Side-chain replacements in a minibinder against a Pseudomonadota monooxygenase

A phenylalanine on one helix of the target, a monooxygenase from Pseudomonadota, marked a largely nonpolar site against which a 75-residue minibinder rested its C-terminal end. All structures and outcomes described here were computed predictions, and none was tested by experiment.

Target sequence: MITEYVLFDVPKTMTREQVVAGMRAVAPKWRAMPDLIRKTFVYDPDGGQTGAFYLWKNKAAAVRAHDAAWREGVLKNFGSVPVIRYFQTPLVVDNALQETIEEVSVA

Starting binder, the initial lead: SKERLKDYIKKYDGINMEAKELDEAALEAQMEALRQHALKHGGTEEEFKEVMSMVSKEELREVFLEMRDAILAAF

(1) The first design combined L72I and F75V. Binder Leu72, in helix 4, had touched target Gly22, Ala25 and Val26. The terminal Phe75 had lain against target Val19, Gly22, Val26 and Phe78, its backbone hydrogen-bonded to Trp30 and Lys39. Predicted affinity fell relative to the current lead. No reliable binding arrangement emerged, possibly because nonpolar packing was lost, and neither replacement was kept.

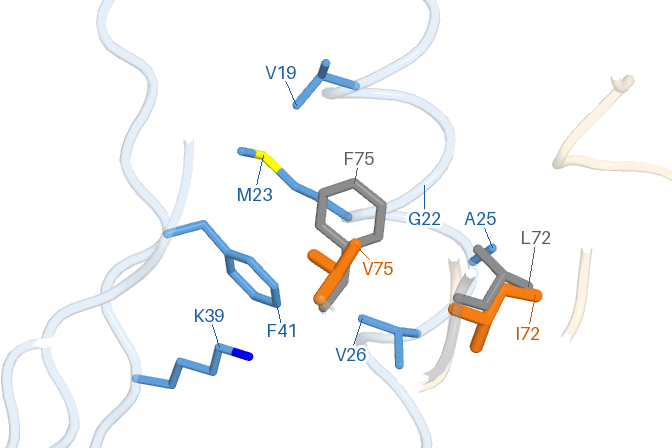
L72I and F75V near target Val19, Gly22, Ala25 and Val26, with old side chains gray, new ones orange and target residues blue. Throughout, dashed lines are the polar contacts of just the one model drawn; only those that persist from model to model count as bonds in the text.

(2) M17Q replaced a loop methionine that touched target Met14, Ala21 and Gly22. Swapped into the current lead, it did not appreciably alter modelled binding. Glutamine retained only the Gly22 contact, suggesting that the others contributed little, and the lead stood.

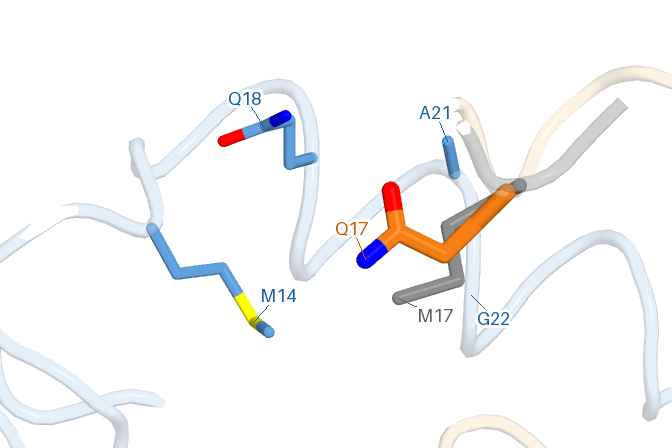
M17Q beside target Met14, Ala21 and Gly22.

(3) I71M and F75Y changed a helix 4 isoleucine and the terminal phenylalanine, both of which touched target Phe78. With both introduced, the predicted complex was about as tight as before. Met71 additionally reached target Asn77, while Tyr75 reached Met23 and hydrogen-bonded to the Val19 backbone. These additions brought no evident net benefit, and the pair was dropped.

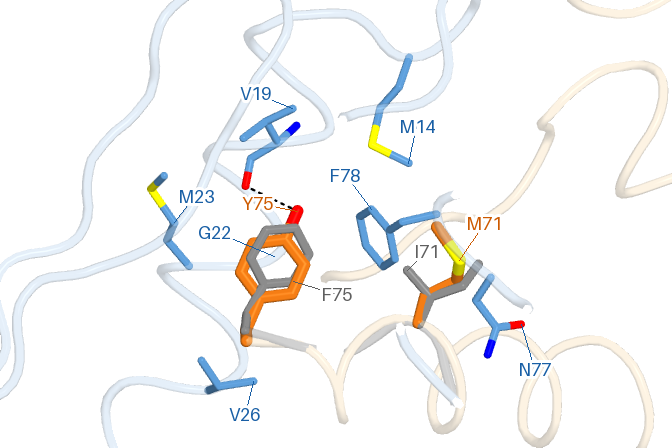
I71M and F75Y with target Val19, Met23, Asn77 and Phe78.

(4) F75Y alone added a hydroxyl to the ring lying among target Val19, Gly22, Val26 and Phe78. Computed affinity stayed level. Tyrosine exchanged the Phe78 contact for Met23 and preserved the backbone hydrogen bonds, so the pocket appeared to accept either ring. The lead retained Phe75.

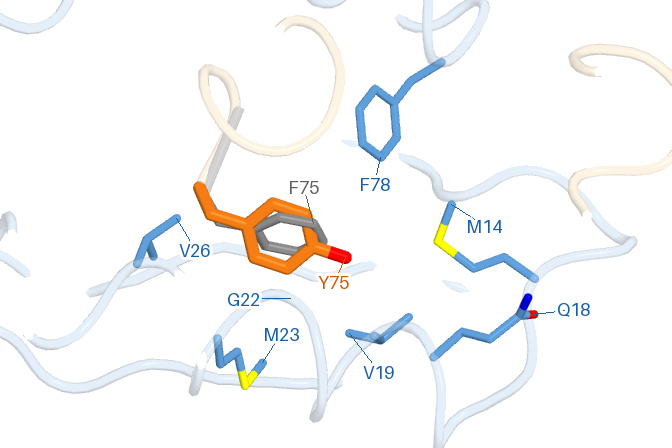
F75Y among target Val19, Gly22, Met23, Val26 and Phe78.

(5) I71F placed an aromatic ring where isoleucine had touched target Phe78. The replacement boosted predicted binding, and this design became the current lead. Phe71 contacted target Met14, Asn77 and Phe78, and binder Ile15 gained a backbone hydrogen bond to target Gln18. Broader packing, the adjustment in the loop or both may have helped.

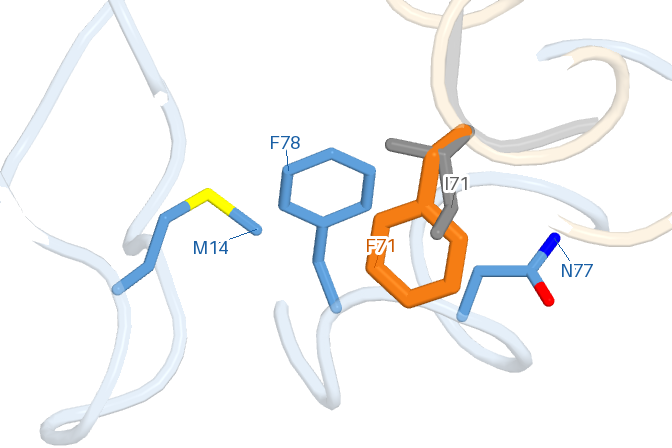
I71F beside target Met14, Asn77 and Phe78.

(6) L72I alone altered the leucine resting on target Gly22, Ala25 and Val26. The modelled complex was essentially no different in strength, and Leu72 stayed. Isoleucine still touched Ala25 and Val26. This tolerance pointed to F75V, or the combination, as the liability in design 1, although the lead had since changed.

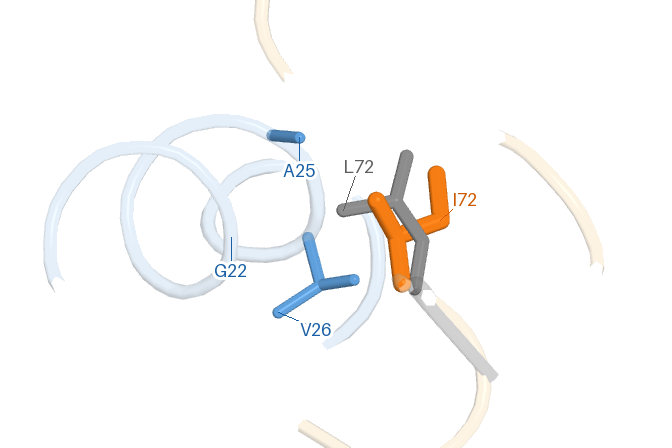
L72I against target Gly22, Ala25 and Val26.

(7) D13L and A19V changed two binder loop residues. Asp13 had touched target Thr13 and Met14 and hydrogen-bonded to the Met14 backbone, whereas Ala19 had no consistent partner. Expected affinity held steady, and neither replacement was kept. Leu13 met target Pro11 and Met14 and made a backbone hydrogen bond to Gln18, perhaps trading one set of modest interactions for another.

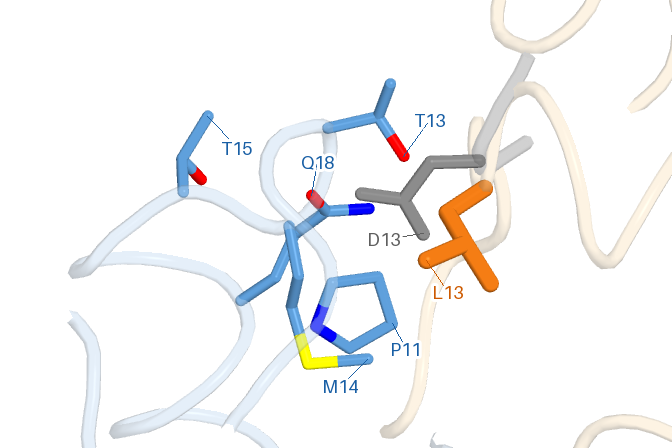
D13L near target Pro11, Thr13, Met14 and Gln18.

(8) F71E put a carboxylate in place of the ring contacting target Met14, Asn77 and Phe78. It severely impaired predicted binding and was discarded. The binder could no longer be placed with confidence, probably because burying a charge beside methionine and phenylalanine strips away its water without supplying a compensating partner.

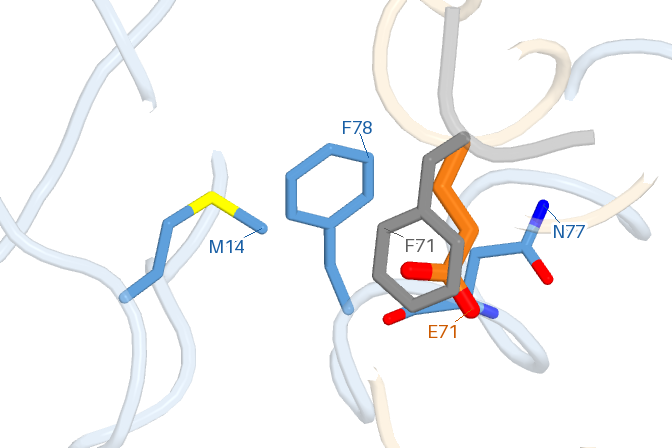
F71E with target Met14, Asn77 and Phe78.

(9) F71Y added a hydroxyl to the same ring, between target Met14, Asn77 and Phe78. The computed complex was neither clearly tighter nor weaker. Tyrosine kept those partners, suggesting that a polar tip was acceptable while the nonpolar face remained. Phe71 stayed in the lead.

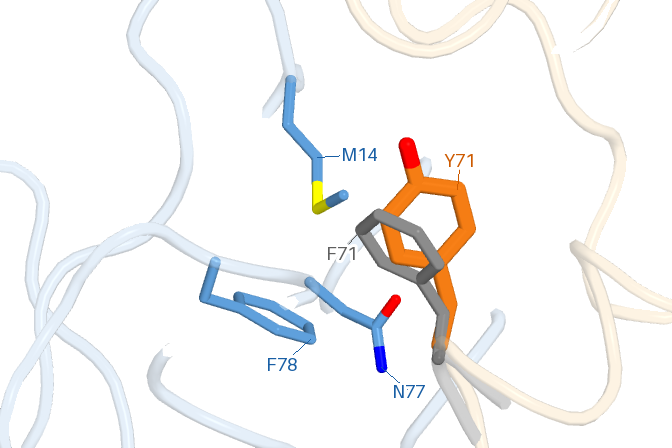
F71Y alongside target Met14, Asn77 and Phe78.

(10) A19V alone enlarged a loop alanine that made no lasting contact with the target. Predicted affinity remained level, and the lead was unchanged. Valine likewise found no steady partner, consistent with a position outside the working interface.

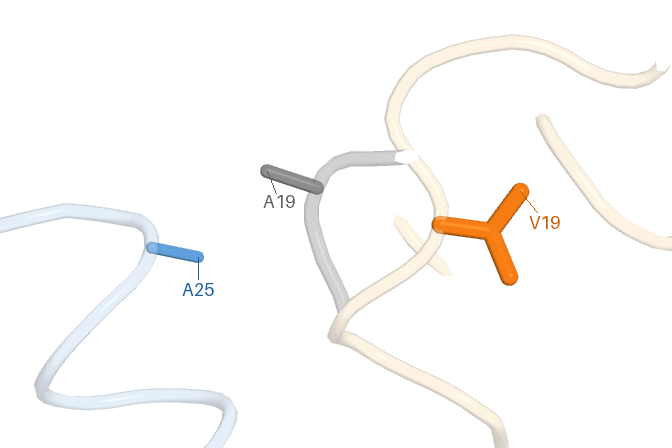
A19V with target Ala25.

(11) H37N replaced a helix 2 histidine that only grazed target Thr13 and Gln18. The change left modelled binding much as it was and was not adopted. Asparagine made no persistent target contact, implying that the histidine's light contacts were dispensable.

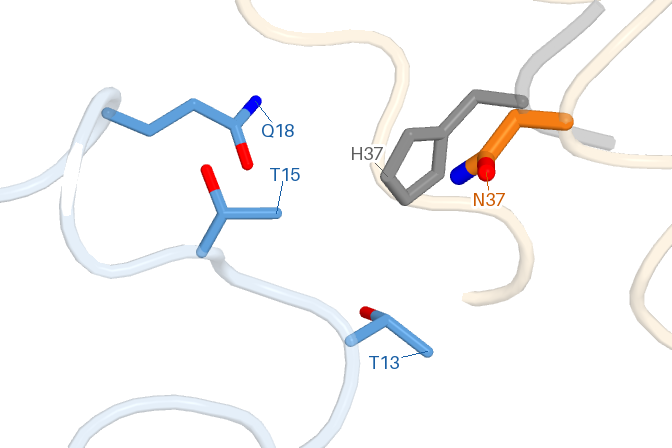
H37N near target Thr13, Thr15 and Gln18.

(12) H41N and L72Y altered a helix 2 histidine touching target Thr13 and the leucine on target Gly22, Ala25 and Val26. When they were introduced, the predicted complex was far weaker, and both were rejected. No dependable structure of it was obtained. Tyrosine may have been too bulky against the target helix, but neither replacement was examined alone.

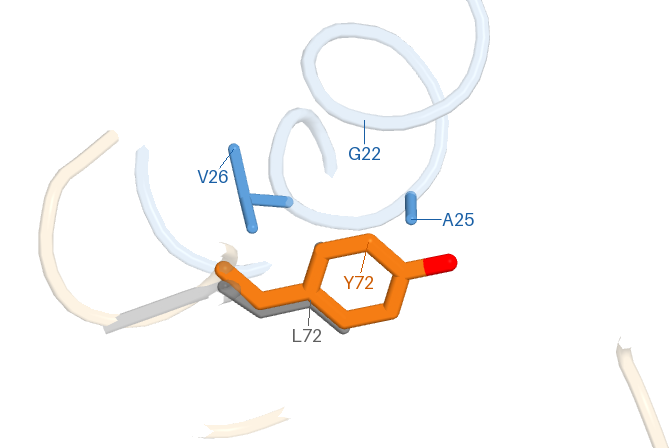
L72Y beside target Gly22, Ala25 and Val26.

(13) I15Y was paired with F71V. Loop residue Ile15 had made a backbone hydrogen bond to target Gln18, and Phe71 had spanned target Met14, Asn77 and Phe78. Computed affinity was about level, so the lead stood. Tyr15 only brushed Gln18, and Val71 retained just Phe78. The reduced contacts did not explain this result; either Tyr15 compensated in some way or a ring at position 71 was not essential.

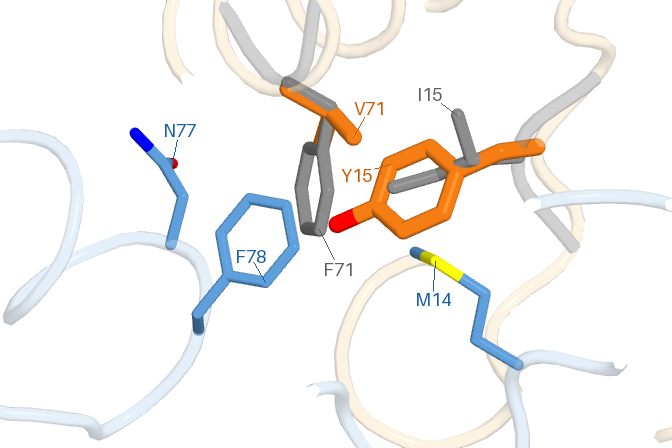
I15Y and F71V, shown with target Met14, Asn77 and Phe78.

(14) K10R and H37S changed two marginal contacts: Lys10, in helix 1, had skimmed target Lys76 and Asn77, and His37 had skimmed target Thr13 and Gln18. Together they greatly boosted predicted binding and entered the current lead. Arg10 hydrogen-bonded to Asn77 and lay against Lys76 despite their like charges, while Ser37 scarcely reached Thr13. Arginine's longer reach and hydrogen-bond donors offered a plausible explanation, but the gain could be assigned only to the pair.

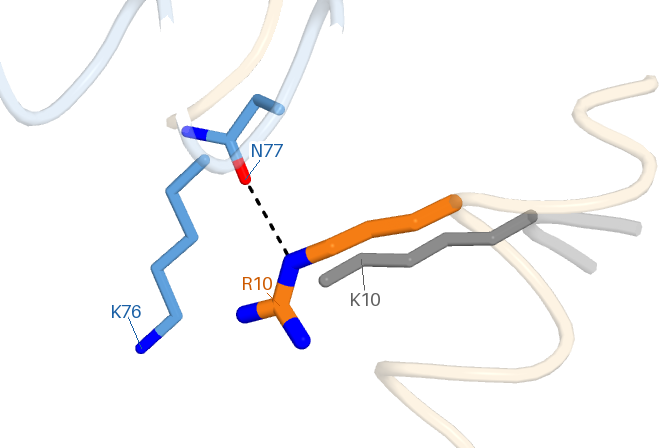
K10R beside target Lys76 and Asn77.

(15) D13G removed a loop side chain that, in the current lead, hydrogen-bonded to target Gln18. The modelled complex became tighter, and the replacement was carried forward. Gly13 made only glancing contact with target Thr13, and binder Ile15 lost its backbone bond to Gln18. Contacts therefore did not account for the gain, although glycine may have let the loop adopt a less strained shape.

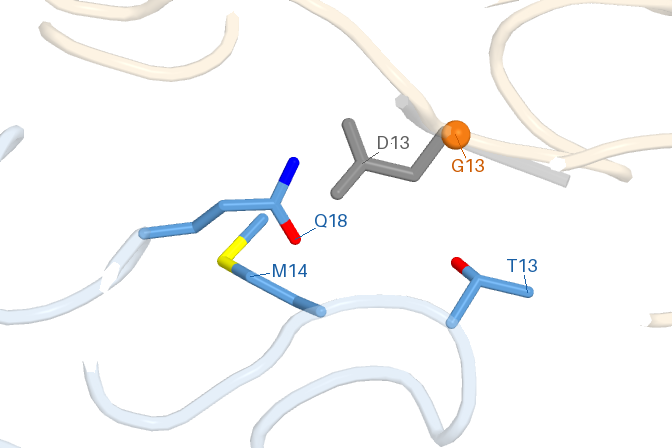
D13G near target Thr13, Met14 and Gln18.

(16) A73L enlarged a helix 4 alanine whose backbone hydrogen-bonded to target Trp70. Expected affinity stayed level, and Ala73 was retained. Leucine preserved that bond without adding packing, presumably because its side chain pointed away from the target. The bond between binder Ile15 and target Gln18 returned without evident benefit.

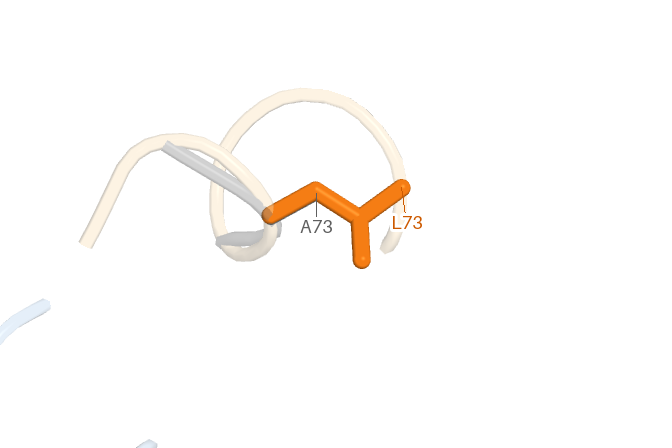
A73L, with no target residue close enough to be drawn.

(17) A70E replaced a helix 4 alanine at the fringe of target Asn77. Placed in the current lead, it made little difference to predicted binding and was not kept. Glutamate hydrogen-bonded to Asn77, but this bond may have done little more than replace bonds to water.

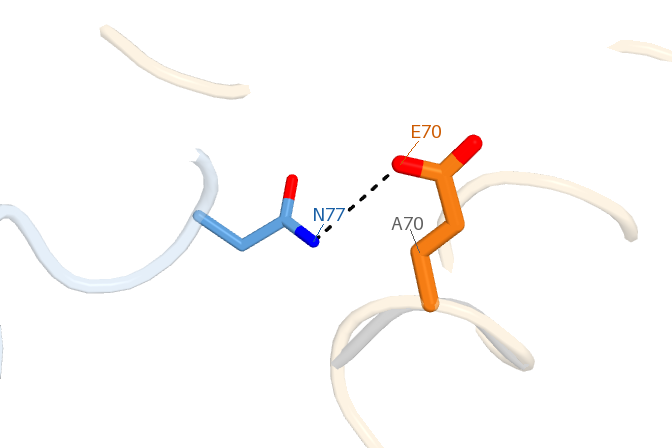
A70E beside target Asn77.

The best design overall was design 15, which carried K10R, D13G, H37S and I71F. It was predicted to bind far better than the starting binder, and its interface was modelled with confidence.

Final binder sequence: SKERLKDYIRKYGGINMEAKELDEAALEAQMEALRQSALKHGGTEEEFKEVMSMVSKEELREVFLEMRDAFLAAF

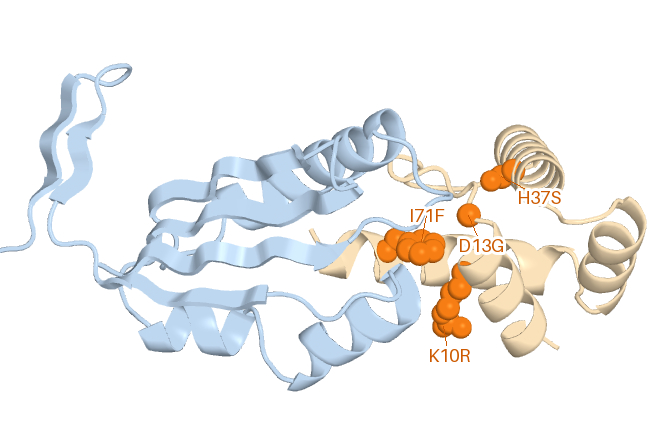
The whole final complex, with the target pale blue, the binder pale orange and side chains that differ from the start as orange spheres.

The predictions favored a binder that presented a nonpolar C-terminal segment to target Phe78 and the helix running from Val19 to Val26. Binder position 71 was well served by phenylalanine or tyrosine, although valine was tolerated alongside I15Y. Position 72 suited leucine or isoleucine, and position 75 suited phenylalanine or tyrosine. Binder Ala74, never varied, rested on target Phe8 and Phe78, while the backbone at position 73 bonded to target Trp70 and that at position 75 to Trp30 and Lys39.

Around this core, the predictions favored glycine at binder position 13 and arginine at 10 together with serine at 37. The final interface also included binder Met17 on target Met14, Ala21 and Gly22, binder His41 on target Thr13, and a salt bridge from binder Glu18 to target Arg24. Larger side chains at binder positions 19, 70 and 73 offered no clear advantage. The predictions argued most strongly against a negative charge at position 71 and against L72Y combined with H41N, and they also disfavored shrinking the terminal ring to valine alongside L72I.